# Side-chain replacements in a minibinder against a DUF6302 protein

The target was a DUF6302 family protein from Streptomyces.

Target sequence: MRAPNALNHPPVVVTEMPARDDYDYFETRLADAWLLEKSVALRTLRMPFLAVPVGGKRRGGYYCVPCLCFGLAVRDALQDLPGFPNLRLKWSPYPDTCHVVEWGEQEPARWWDDVERGRFHGYSDPAIAEFIGLHTDAAPSGGPKSPSSAVRFRSPAVS

Starting binder sequence: MKLKDVRKMLREYSEMERRLLASGDDSDDVIVALMFIRMWKRKLRRIERQLEAGKRPSELRSLAFQDILISSFNIIKAFHDELFSQ

Computed backbone of the complex, before any changes:
């Protein structure tokens, strides 16, 4: 397998069309859905992601990459765009972690609760409540199995 | 996510990795997909070990992390399925 710095094309490019699944996901979960109009669609070759800027209730964002060159390319693609202040690439020396491109305010410390983490990233109260409900016994009644746990993971871009 | 969901995701990633490697395809898209698969498998194996030990990993307490994890999986799977649907 070729190393990422041996690729024939730039590792990250800005595209005009976001992945439909990413756009739909954020549209239903952001407290400030208008941020999507200012979001930046990027691709690591055919691997899309949607970089949502800070603004309104969203204080920070991040993206995980498997190698530093992708992280540098993502940083370079975002560094002069509005809504991505304080861009930083956090390298990890540990093999069980990823490198992270972050923007905006520093993320909550690990002792912050899940609600405050959700609010930091600008998720709506309903989205946070749904997430927290999935981590409790709040629905033991065997309610609708539409987000079937056996077959699929809940797509971030599908409501 | 529960331990069973983490295990299912690990199995799905492992199968996708196997098929991509067996295809002999060395295009840039396949190379990048494999790099992301391996990154996520390493992360998920750590989460799996923590859940098996009765711990709740901080990653699973973050909606933003779960968003990225699930979005990445669905994107990689869509790419994989498109490649092998011919």
């Amino acid at each position: 397998m070729r190393a990422p710095n041996a690729l024939n094309h730039p590792p990250v490019v800005v595209t005009e069309m976001p992945a439909r699944d990413d756009y739909d996901y954020f549209e239903t979960r952001l407290a400030d859905a208008w941020l999507l109009e200012k979001s930046v669609a990027l691709r690591t070759l055919r691997m899309p992601f949607l970089a949502v800027p800070v603004g309104g209730k969203r204080r920070g964002g991040y993206y995980c990459v498997p190698c530093l060159c992708f992280g540098l390319a993502v940083r370079d693609a975002l560094q002069d765009l509005p809504g991505f202040p304080n861009l930083r690439l956090k390298w990890s020396p540990y093999p069980d972690t990823c490198h992270v491109v972050e923007w905006g305010e520093q993320e909550p410390a690990r002792w912050w609760d899940d609600v405050e983490r959700g609010r930091f990233h600008g998720y709506s109260d309903p989205a946070i409540a749904e997430f927290i409900g999935l981590h409790t016994d709040a629905a033991p009644s065997g309610g609708p199995k539409s987000p079937s746990s056996a077959v699929r993971f809940r797509s971030p871009a599908v409501s | 996510m529960k331990l069973k969901d983490v295990r299912k995701m690990l199995r799905e990633y492992s199968e996708m990795e196997r098929r991509l490697l067996a295809s002999g395809d060395d295009s840039d898209d396949v190379i990048v997909a494999l790099m992301f698969i391996r990154m996520w498998k390493r992360k998920l194996r750590r989460i799996e070990r923590q859940l098996e030990a009765g711990k709740r990993p901080s990653e699973l307490r973050s909606l933003a992390f779960q968003d990225i994890l699930i979005s990445s999986f669905n994107i990689i799977k869509a790419f994989h399925d498109e490649l092998f649907s011919q």

Every structure and outcome described here was predicted by computation rather than measured.

## A64Y

Binder A64, in helix 3, rested against target Y62 and H121. With tyrosine there, predicted binding dropped. The ring lay against target D114 and F131 instead, the binder shifted, and its preceding loop lost its links to target D114 and R117. The tyrosine was probably too bulky for the original arrangement.

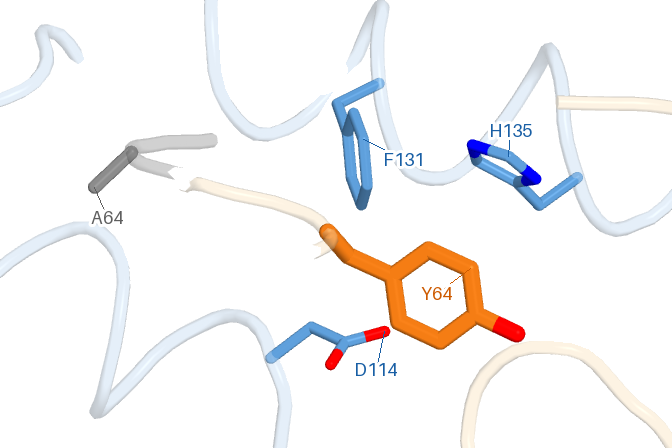
A64Y near target D114, F131 and H135, with the old binder laid onto the new pose (old side chain gray, new orange, target residues blue). Throughout, dashed lines are the polar contacts of just the one model drawn; the text counts only contacts that most of the models share.

## R56K

In that loop, binder R56 formed a salt bridge with target D114. Lysine sent predicted binding downward. K56 found no lasting partner, the pose moved, and binder S58 and L63 lost contacts too. Charge alone seemed insufficient without arginine's reach and forked hydrogen-bonding tip.

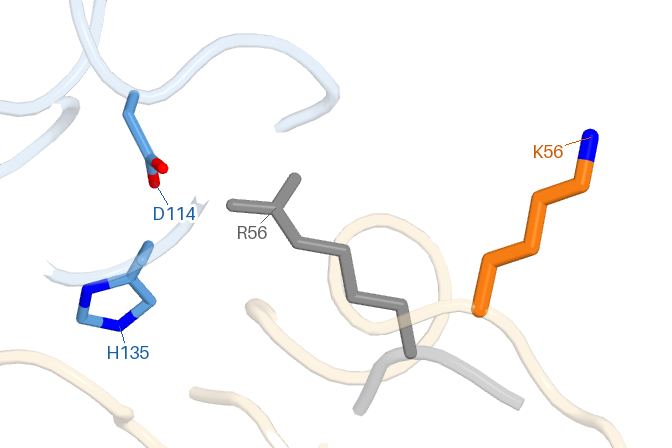
R56K beside target D114 and H135.

## L34I+F36E

In helix 2, binder L34 had no regular target contact, while F36 sat among target M47, P66 and F70. This mutant's affinity was estimated to be far lower than the working design's, and it could not be placed reliably. A carboxylate in that nonpolar patch was the likelier cause, although neither replacement was tested alone.

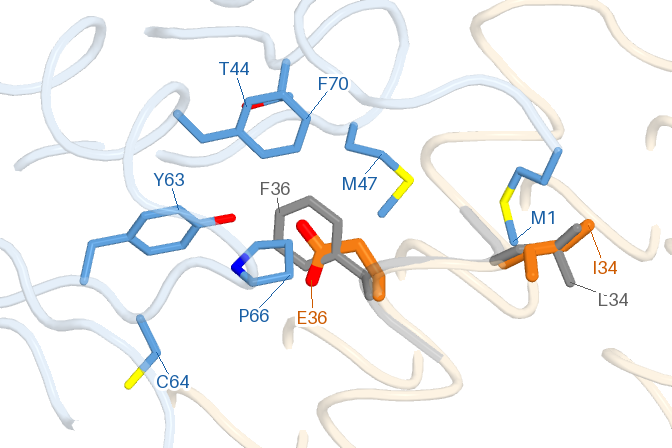
L34I+F36E laid onto the earlier pose, near target M47, P66 and F70.

## M39E

Binder M39, a turn further along, lay against target C64, V65, P66 and C98. Modelled binding after M39E was weaker. No dependable pose emerged, plausibly because burying a charge among these uncharged residues was costly.

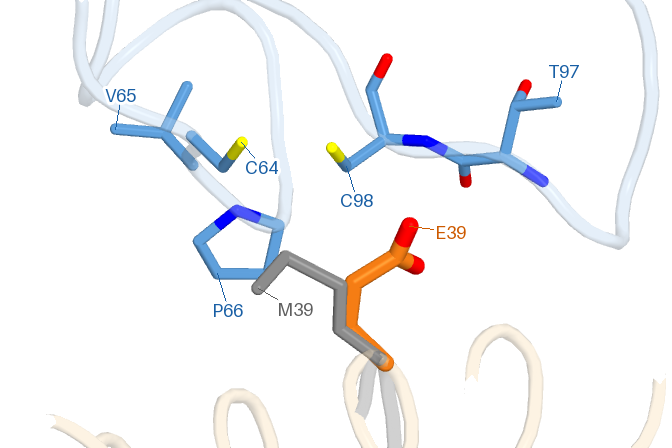
M39E laid onto the earlier pose, near target C64, V65, P66 and C98.

## L63Y

Binder L63, in helix 3, nestled against target Y123, I128 and F131. Predicted binding with L63Y worsened, and the binder's position became uncertain. The site may have lacked room for a larger ring with a polar hydroxyl.

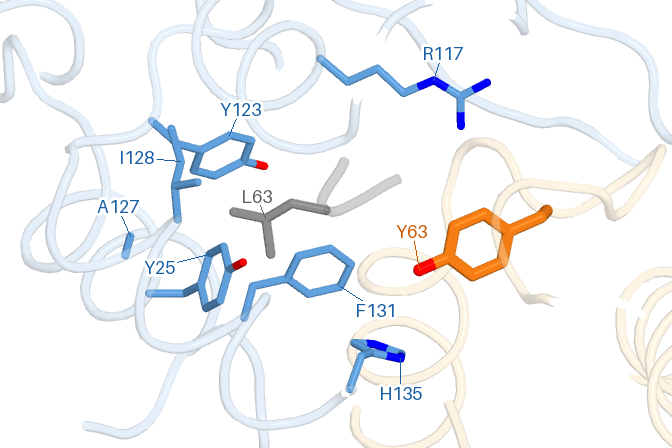
L63Y superposed on the earlier pose, among target Y123, I128 and F131.

## A64E+F79E

Binder A64 touched target Y62 and H121, and binder F79, further along helix 3, leaned on target R46. The double mutant was predicted to bind better and became the working design. In a shifted pose, E79 formed a salt bridge with target R46, while E64 only grazed target R117. The new charge pair offered the simplest explanation, but this comparison could not separate the replacements.

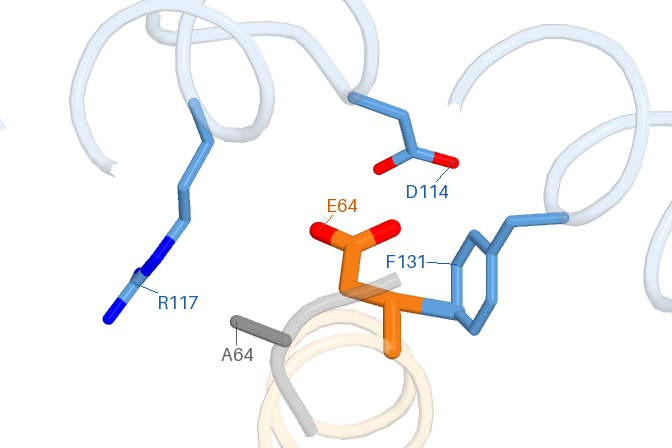
A64E near target D114, R117 and F131, with the old binder laid onto the new pose.

## D26E+E79M

Binder D26, in a loop, had no steady partner, whereas E79 paired with target R46. Given both replacements, computed binding fell sharply, leaving no trustworthy pose. Loss of the salt bridge was the natural suspect, though D26E could have contributed.

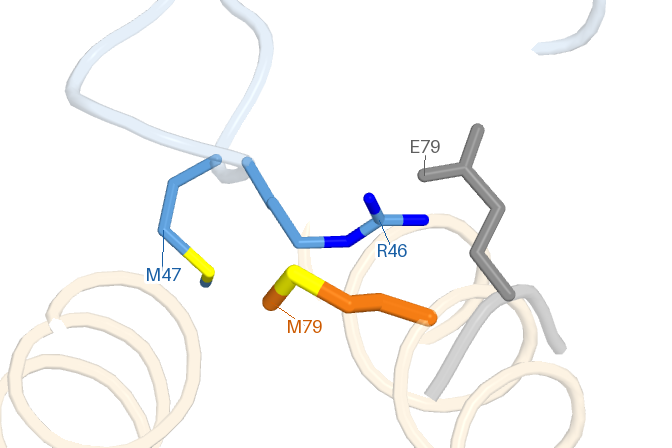
E79M laid onto the earlier pose, beside target R46 and M47.

## N74M+E79W

Binder N74 touched target F153, and E79 again started out paired with target R46. Predicted binding went steeply downward. The complex was too uncertain to read, but tryptophan could not have supplied the missing negative charge. The share due to N74M remained unknown.

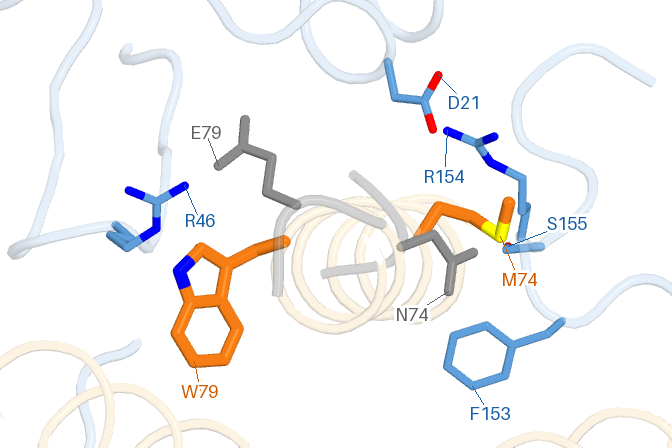
N74M+E79W superposed on the earlier pose, near target R46 and F153.

## E12M+R42E

Binder E12, in helix 1, made no consistent target contact, while R42, in helix 2, lay against target D96. The mutant's estimated affinity was lower than the working design's. M12 remained unengaged, E42 settled against target P95, and the shifted binder lost contacts through D28 and K43. Repulsion between E42 and target D96 may have been responsible.

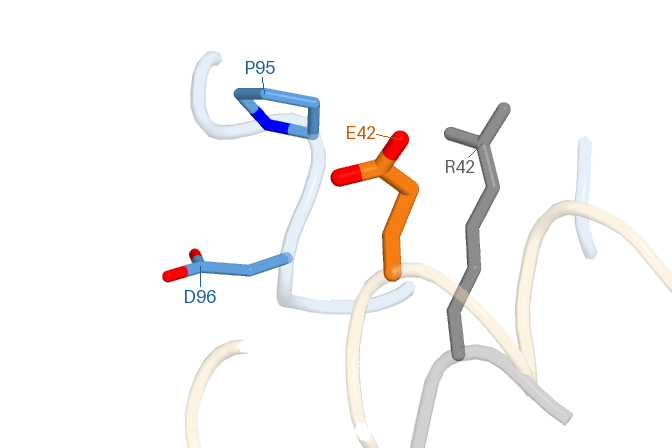
R42E beside target P95 and D96.

## R42E

Here binder R42, the neighbor of target D96, was replaced alone. Predicted binding was much weaker, with no well-defined pose, which supported the idea of repulsion between the acids. E12M had apparently softened the loss in the double mutant, for reasons the contacts did not explain.

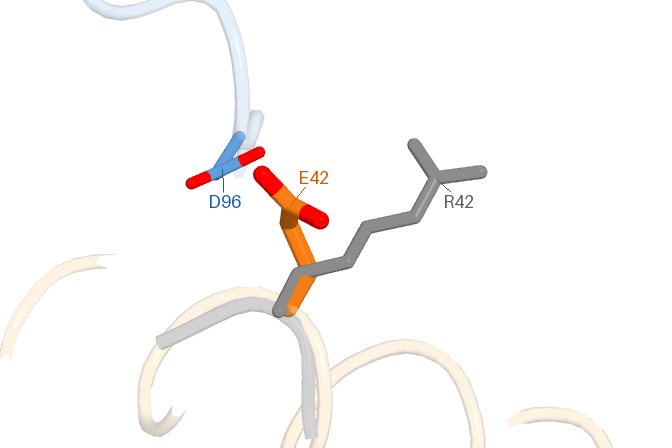
R42E laid onto the earlier pose, beside target D96.

## E79Q

Binder E79, bridged to target R46, was exchanged for its neutral amide. Modelled binding worsened greatly. In a shifted pose, Q79 still touched target R46, M47 and P48 but formed no salt bridge. Since the side chains were similar in size, this strongly suggested that the charge mattered.

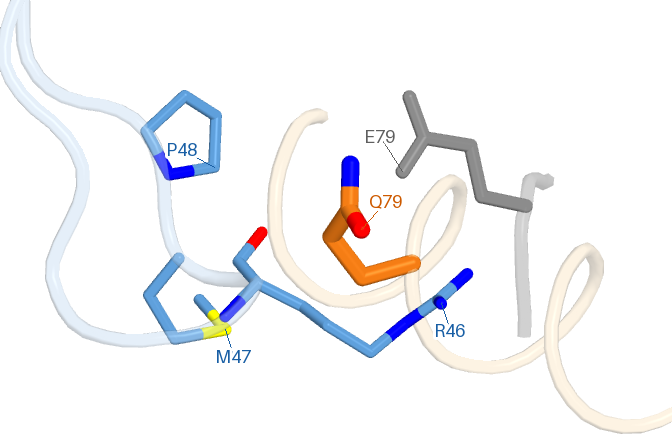
E79Q with target R46, M47 and P48.

## F36W

In the working design, binder F36 contacted target M47, Y63, P66 and F70. The tryptophan mutant was predicted to bind better and was carried forward. W36 retained the first three partners, and as the pose adjusted, binder V32 reached target T44 and M47 and binder D28 paired with target R2. The larger ring probably filled this nonpolar patch more completely.

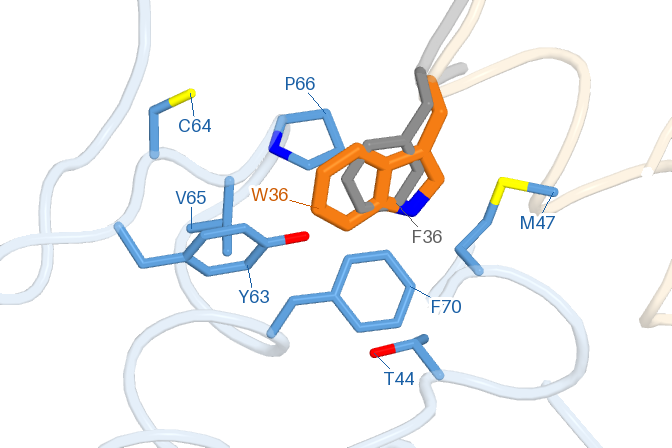
F36W among target M47, Y63, P66 and F70.

## M1V

The binder's N-terminal M1 had no stable contact with the target. With valine there, predicted binding dropped. V1 merely brushed target H135, so the contacts gave no clear explanation.

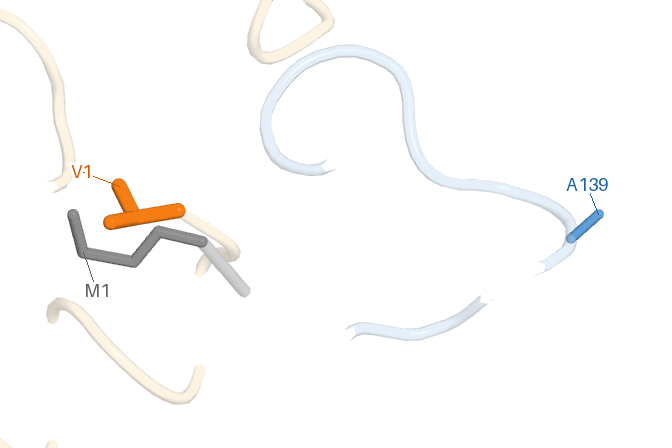
M1V shown with target A139.

## D28P

Binder D28, early in helix 2, paired with target R2, touched target L7 and L45, and hydrogen-bonded to the backbone of target N8. Proline drove computed binding far downward, and no reliable placement remained. It could not reproduce those polar interactions and may also have distorted the local backbone.

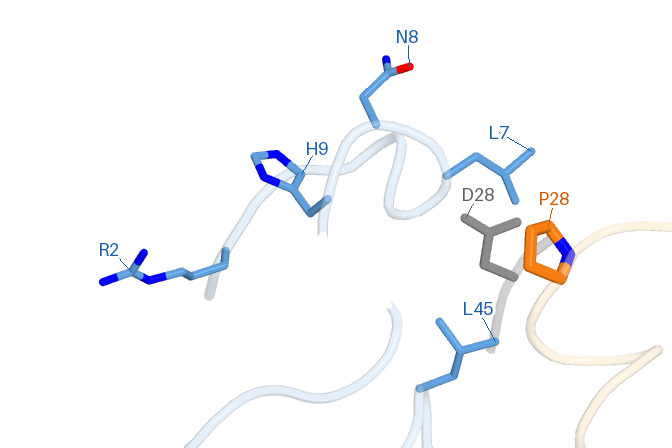
D28P near target R2, L7, N8 and L45.

## K43M

Binder K43, in helix 2, lay against target C64 and C98. The methionine mutant's affinity was estimated to be higher, and it became the working design. M43 touched target T97 and C98, and a shift brought binder V32 onto target F70, binder A33 onto target M47, and binder R42 into a hydrogen bond with the backbone of target P95. Methionine likely preserved lysine's long aliphatic contact without the cost of partly burying a charge.

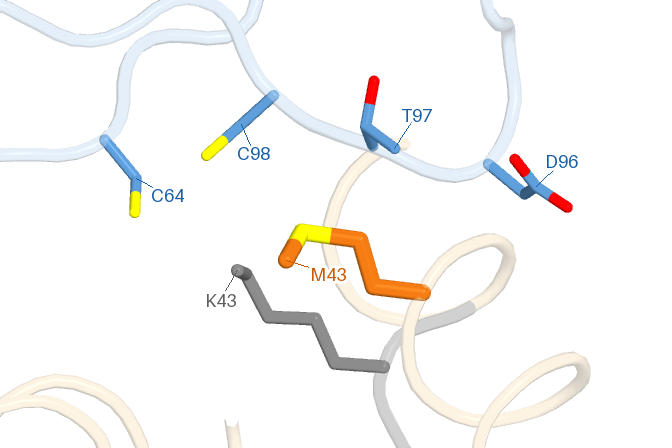
K43M beside target C64, D96, T97 and C98.

## R61L

Binder R61, in the loop before helix 3, formed a salt bridge with target D114. Predicted binding with leucine held about level, and the replacement was not kept. L61 only skimmed target F131, R152 and F153. New contacts from binder P57 to target H135 and binder E64 to target Y123 may have offset losses at target D114 and D96.

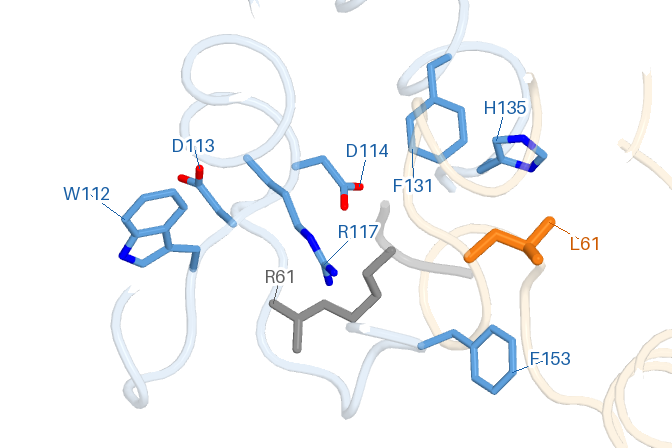
R61L near target D114, F131, H135 and F153.

## The resulting design and what the predictions favored

The best design carried F36W+K43M+A64E+F79E and was predicted to bind far better than the starting binder, with a well-defined interface.

Final sequence: MKLKDVRKMLREYSEMERRLLASGDDSDDVIVALMWIRMWKRMLRRIERQLEAGKRPSELRSLEFQDILISSFNIIKAEHDELFSQ

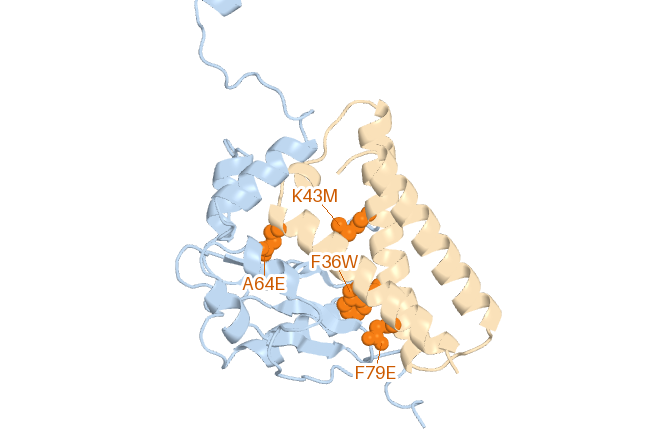
The whole final complex, with the target pale blue, the binder pale orange and side chains differing from the start as orange spheres.

The predictions favored a nonpolar face on binder helix 2, covering target M47, Y63 to C67, F70 and C98. Tryptophan suited position 36 and methionine suited 39 and 43, with binder V32, M35 and W40 contributing untested contacts. At the edge of that face, binder 42 did much better as arginine than as glutamate, next to target D96.

On helix 3, the clearest preference was for a carboxylate at binder 79, which in the final model paired with target R43 and R46. Leucine suited binder 63, against target Y123, I128 and F131. Binder E64 ended up paired with target R58, although its own contribution was never isolated. Of the two loop arginines facing target D114, binder R56 was sensitive even to lysine, whereas R61 tolerated leucine.

The predictions argued against acids at binder 39, 42 and probably 36, tyrosine at 63 or 64, proline at 28, valine at 1, and neutral side chains at 79. Overall, they favored well-fitted hydrophobic side chains on the target's nonpolar patches, bordered by charges opposite to the target's own.